Q: What is the target?

A: It is a nucleotidyltransferase domain-containing protein from an unclassified Treponema, possibly just one domain of it. The site is mostly helical, taking in the stretch near the N-terminus, its flanking loops and part of a later helix. All structures and binding effects here are computed, not measured.

Q: These are the starting sequences, each numbered sequentially rather than by an antibody scheme.

Target: MDTPSLDPVIATLLAELRASLGPAIREVWLFGSRARGDAQDGSDYDLLVVANGEVSDLKRKVQDAEWACMELHNALVSSIVYTEAQWDERKQTPFGWNIQREGKLVA

Starting nanobody: QVQLQESGGGLVQPGGSLRLSCAASGSISSIYALGWYRQPPGKQREWVATILKSGGINYADSVKGRFAISRDNAKNTVYLQMNDLKPEDTAVYYCNALQKGSVSWGQGTQVTVSS

Predicted complex (target, then binder):
Amino acid sequence: MDTPSLDPVIATLLAELRASLGPAIREVWLFGSRARGDAQDGSDYDLLVVANGEVSDLKRKVQDAEWACMELHNALVSSIVYTEAQWDERKQTPFGWNIQREGKLVA
Amino acid sequence: QVQLQESGGGLVQPGGSLRLSCAASGSISSIYALGWYRQPPGKQREWVATILKSGGINYADSVKGRFAISRDNAKNTVYLQMNDLKPEDTAVYYCNALQKGSVSWGQGTQVTVSS
């Protein structure tokens, strides 16, 4: 029985994204120093959001979710937003390999 | 700090209805977001529905049109009305609550839809 993350920043981001995008969200990855466990105090949360939809609309909704994290938790979230097609392409790069190897799939 | 307790699960025939409740041990008005999740047998937990304090609501495709999330601030309770239940809705259902600086989860309630 797996329990979802207890990190309230990630929980806030996911709640906002689900309310605004619902099933259009395909994958959400935490990466960077917080995924590796070597984050310093005040380090950003690095997220990859993979979703269906028009990219500019997706980015706007993700920015709203990032703002909610700042307002609720005083936490900086930096997100990369890809469509599924874009992520499929980027999986085949060193960046994509690093996320898949060191990242944590959070949704 | 909020504690959550789900109830209302049980055994139901396909096509039936159940209403799940998630009671909070504090003011539900301090909660920024409430969600329902489920874990089918042998599968990972999956998102079902979300309601934000602002009123934003959304559902997973598999339940849209059949399930309805709502909250009653006077009773510190969030509900999941489940209609037209199917065997694939069989799962342990969990609620969660998001507050400033914390996230809380309930213990879960079993829903079984007999085939």

The best design so far serves as the template. What does A33F/L98N do to the nanobody?

A: A33 in CDR1 grazes target A15, and L98 in CDR3 rests on target P8, A11 and T12. The candidate ranks far lower, with no reliable binding pose. Phenylalanine may crowd the helix, or polar asparagine may suit that largely nonpolar patch poorly.

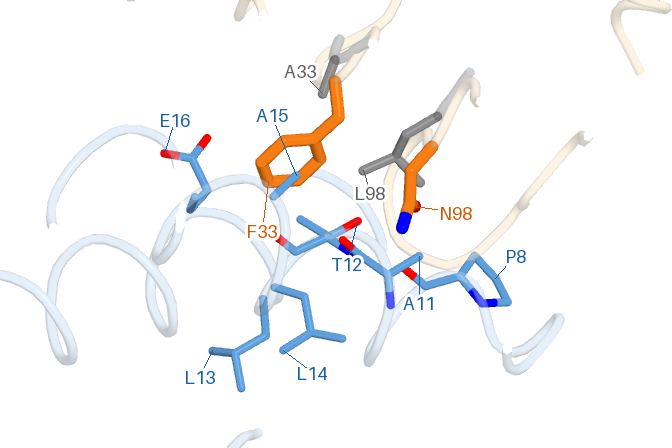
A33F/L98N overlaid on the template's pose near target P8, A11, T12 and A15, with old side chains gray, new ones orange and target residues blue. Here and below, any dashes link polar atoms that lie close in one sampled model; the description keeps to bonds found in a majority of the models.

Q: And L98M alone?

A: This replaces the same leucine over target P8, A11 and T12. Computed binding goes down sharply, and the pose becomes uncertain. Methionine is also hydrophobic, so the patch probably asks for a particular shape as well.

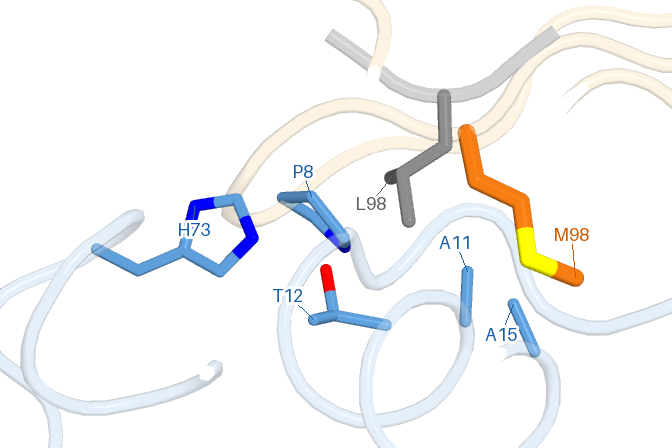
L98M overlaid on the template's pose near target P8, A11 and T12.

Q: What about Y32R/Y59S?

A: Y32 in CDR1 leans on target L72, while Y59 in CDR2 only brushes target P23. The pair is predicted to be very harmful, leaving no dependable pose. Losing an aromatic ring against leucine is a plausible cause, though the two mutations are not separated here.

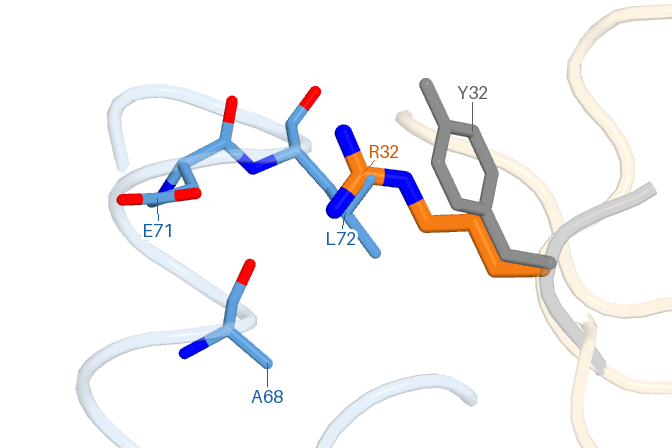
Y32R overlaid on the template's pose near target A68, E71 and L72.

Q: How does N58I fare?

A: N58 in CDR2 hydrogen-bonds to the backbone of target A19 and lies against A19 and G22. The candidate is expected to be a much weaker binder, and it has no convincing pose. Isoleucine's side chain cannot make that bond, which may anchor the nanobody at the helix end.

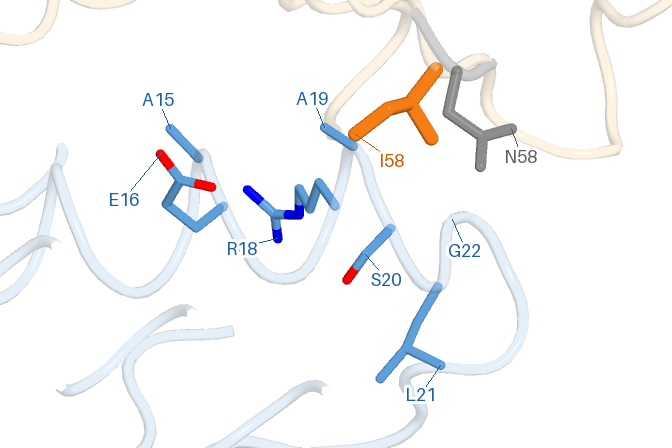
N58I overlaid on the template's pose near target R18, A19 and G22.

Q: What happens with G56I?

A: G56 in CDR2 hardly reaches target A19. With isoleucine there, the nanobody ranks much lower and cannot be placed with confidence. A side chain that branches right beside the backbone may strain a loop shape that glycine allows.

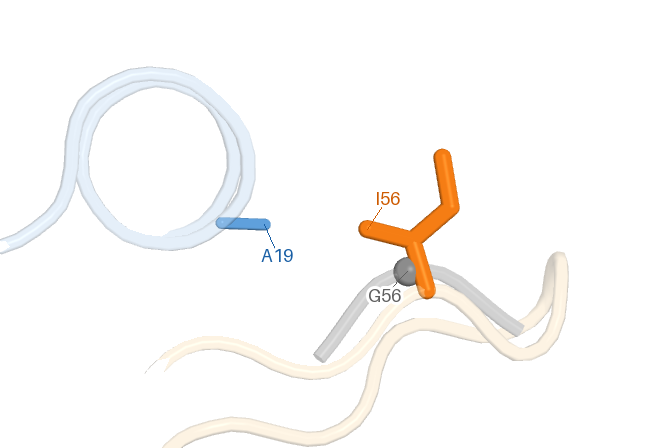
G56I overlaid on the template's pose near target A19.

Q: And G56R/K100R?

A: Besides that glycine near target A19, this changes K100 in CDR3, which lies on target L72. Computed binding goes up, and the candidate becomes the template. R56 settles against A19, while R100 keeps the L72 contact and adds hydrogen bonds to the backbone of target E71 and L72. Nanobody R45 and W105 leave target P4, and W105 meets M1. Arginine's reach and multiple hydrogen-bond donors probably help, but neither mutation can take the credit alone.

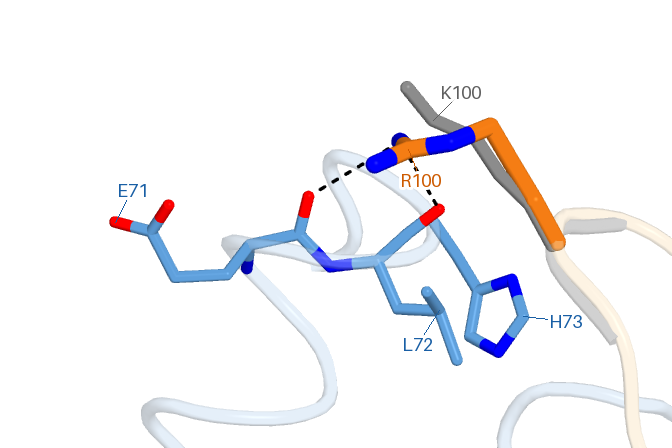
K100R beside target E71, L72 and H73.

Q: What does T50L do?

A: T50 in CDR2 sits at the fringe of target A15 and R18. The candidate is predicted to bind more weakly. L50 presses on A15, R18 and A19, and nanobody Q44 reaches target M1, but W47 loses target G22 and V103 loses L6 and A11. The larger side chain may wedge its neighbours away from the target.

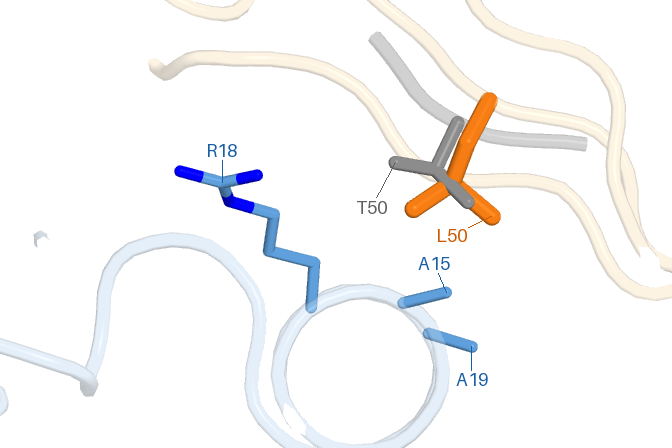
T50L beside target A15, R18 and A19.

Q: How about Q99V/S102T?

A: These CDR3 residues skim target H73 and P8, respectively. Together the mutations rank far lower. The new side chains remain just as marginal, yet two hydrogen bonds vanish: from the nanobody's G101 backbone to target H73, and from W105 to the target's S5 backbone. Two beta-branched residues may reshape the loop.

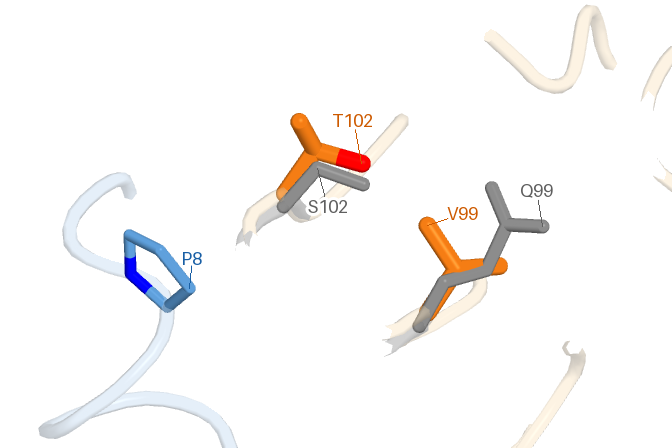
Q99V/S102T near target P8.

Q: What comes of L34N?

A: L34 in CDR1 has no lasting contact with the target. The mutation is predicted to be helpful and joins the template. N34 makes no lasting contact either, so the interface contacts do not explain the gain.

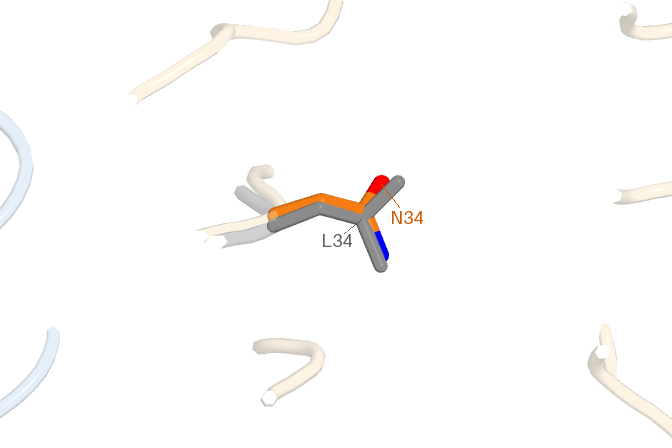
L34N, with no target residue close enough to draw.

Q: And L98I?

A: In the current template, L98 rests on target A11 and T12. The candidate is expected to be a stronger binder and is carried forward. I98 keeps both contacts, and nanobody Y32 now reaches T12 too. Isoleucine's compact, branched shape may fit this helix face more snugly than leucine or the longer, more flexible methionine.

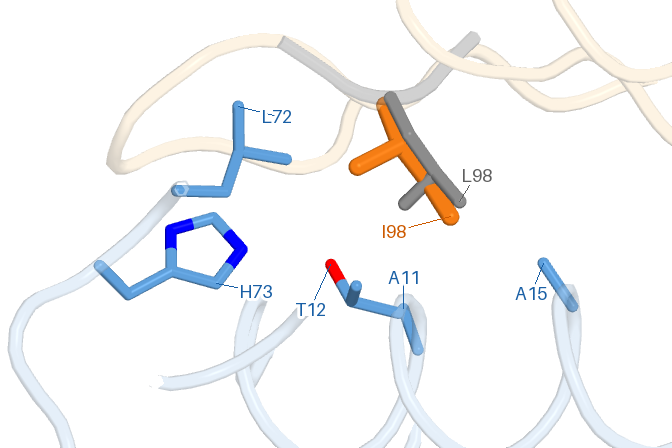
L98I beside target A11, T12 and A15.

Q: What does R100Y/S102D do?

A: R100 lies on target L72 and bonds to the E71 and L72 backbone, while S102 grazes target P8 and H73. Computed binding goes down steeply. Y100 keeps the L72 contact without the hydrogen bonds, and D102 stays peripheral. Nanobody R45 also loses target M1 and S5, and W105 loses M1. The missing backbone bonds probably matter, though the new negative charge may contribute.

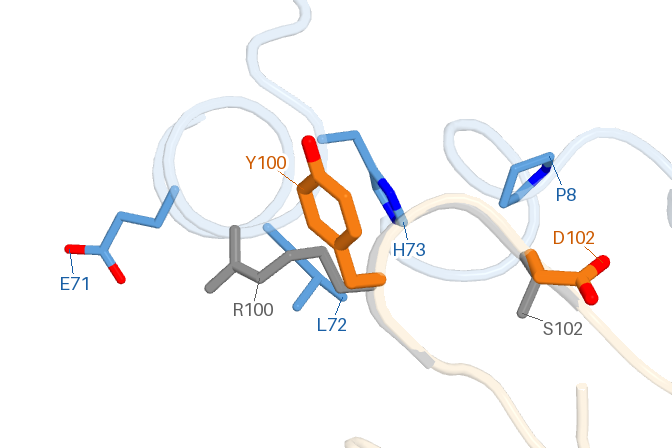
R100Y/S102D near target P8, E71, L72 and H73.

Q: What about Y59S by itself?

A: Y59 only brushes target P23. The mutation is predicted to be harmless, ranking about level, and the template stays. S59 is equally far out on the rim. This points to Y32R as the likelier problem in the earlier pair, although that pair was on a different template.

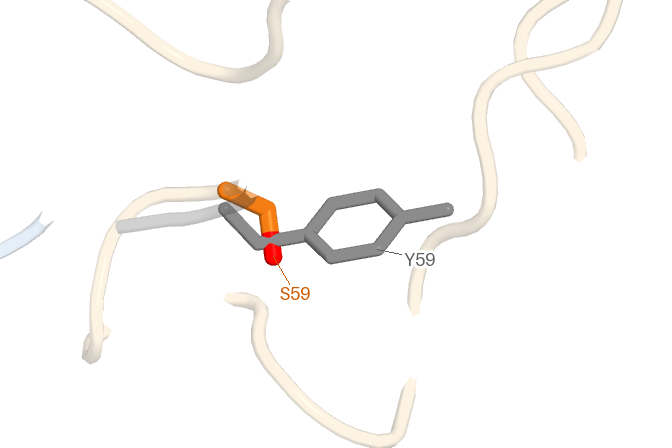
Y59S, with no target residue close enough to draw.

Q: How does Y32F/R56I fare?

A: Y32 now touches target T12, E16 and L72 and hydrogen-bonds to E16, while R56 lies along target A19 and S20. The candidate ranks far lower, without a trustworthy pose. Phenylalanine lacks the hydroxyl for the E16 bond, but isoleucine at 56 is already unfavorable on its own, so the cost of Y32F is unclear.

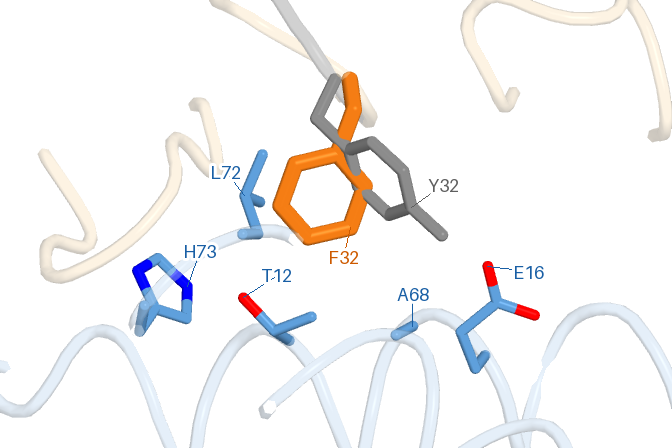
Y32F overlaid on the template's pose near target T12, E16 and L72.

Q: And R100L?

A: This removes the arginine that lies on target L72 and bonds to the E71 and L72 backbone. The nanobody is predicted to bind more weakly. L100 still touches L72 but makes neither bond. Nanobody Y37 gains target D2 and W105 gains P4, while R45 loses M1, its D2 salt bridge and its S5 hydrogen bond. As with tyrosine, nonpolar contact seems a poor substitute for bonding to the backbone.

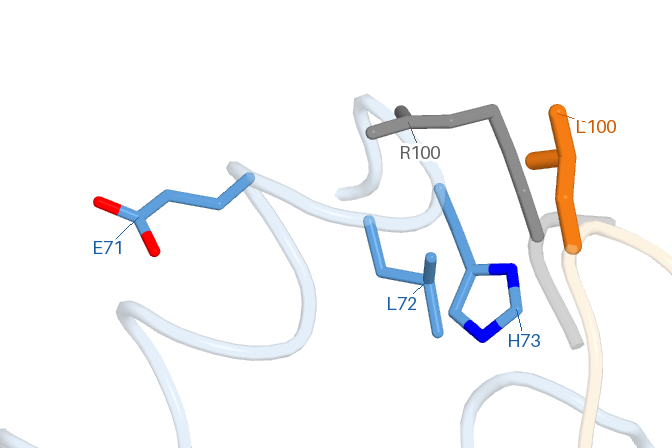
R100L beside target E71, L72 and H73.

Q: What happens with A33Q/R56V?

A: A33 just grazes target A15, and R56 runs along target A19 and S20. The pair is predicted to be severely harmful, and no credible pose emerges. Valine is beta-branched like isoleucine, and glutamine may be too large for position 33, so either could be responsible.

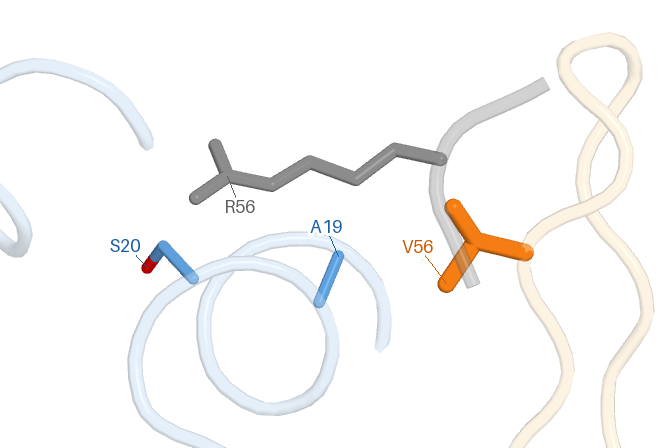
R56V overlaid on the template's pose near target A19 and S20.

Q: What does L52I do?

A: L52 in CDR2 covers target A15 and A19. Computed binding is about unchanged, so the template is kept. I52 covers the same alanines, though nanobody Y32 loses target T12 and R56 loses S20. This small nonpolar surface seems to accept either shape.

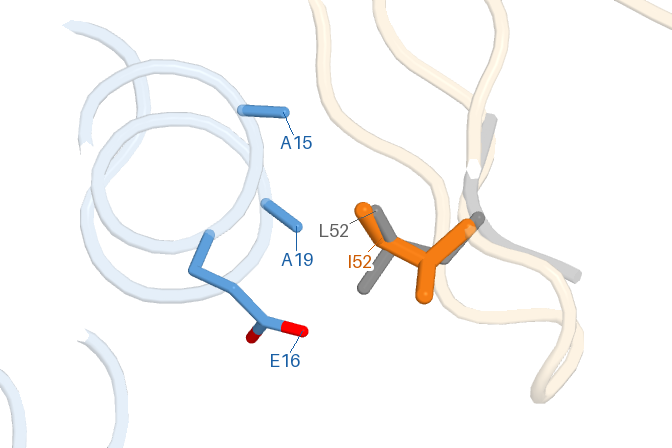
L52I beside target A15, E16 and A19.

Q: Which design is best overall?

A: It carries L34N/G56R/L98I/K100R. It ranks far higher than the starting nanobody, and its interface is predicted with confidence.

Final nanobody: QVQLQESGGGLVQPGGSLRLSCAASGSISSIYANGWYRQPPGKQREWVATILKSGRINYADSVKGRFAISRDNAKNTVYLQMNDLKPEDTAVYYCNAIQRGSVSWGQGTQVTVSS

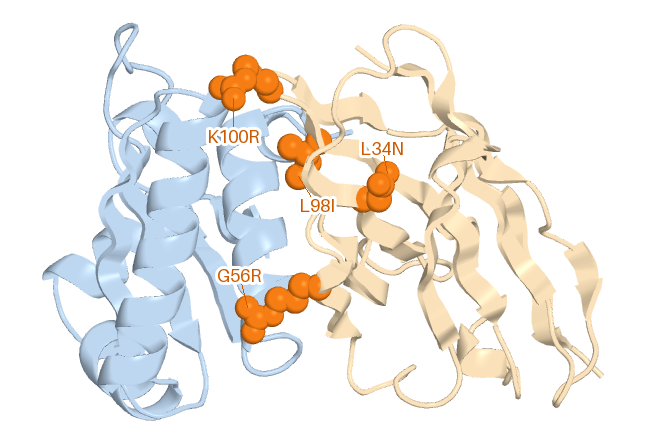
The final complex, with the target pale blue, the nanobody pale orange and side chains that differ from the start as orange spheres.

Q: What does this target want from a binder?

A: The predictions favor compact hydrophobic side chains along the target's N-terminal helix: isoleucine at nanobody position 98 over A11 and T12, and leucine or isoleucine at 52 over A15 and A19. They also favor hydrogen bonds to the target's backbone, from N58 at R18 and A19 and from R100 at E71 and L72. Nanobody Y32 spans target T12, E16 and L72, and R56 lies along A19 and S20. Away from the interface, asparagine is preferred to leucine at 34.

Other contacts are modelled but never mutated. Nanobody Y37 and W47 meet target R18, R45 and W105 hold the target's N-terminus, V103 covers L6 through P8 and A11, and the G101 backbone bonds to H73.

The predictions argue against methionine at nanobody position 98, leucine at 50, isoleucine at 56 or 58, and giving up arginine at 100. Larger residues at 33, replacements for Y32, valine at 56 and mutations at 99 or 102 also look risky, though they appear only in pairs.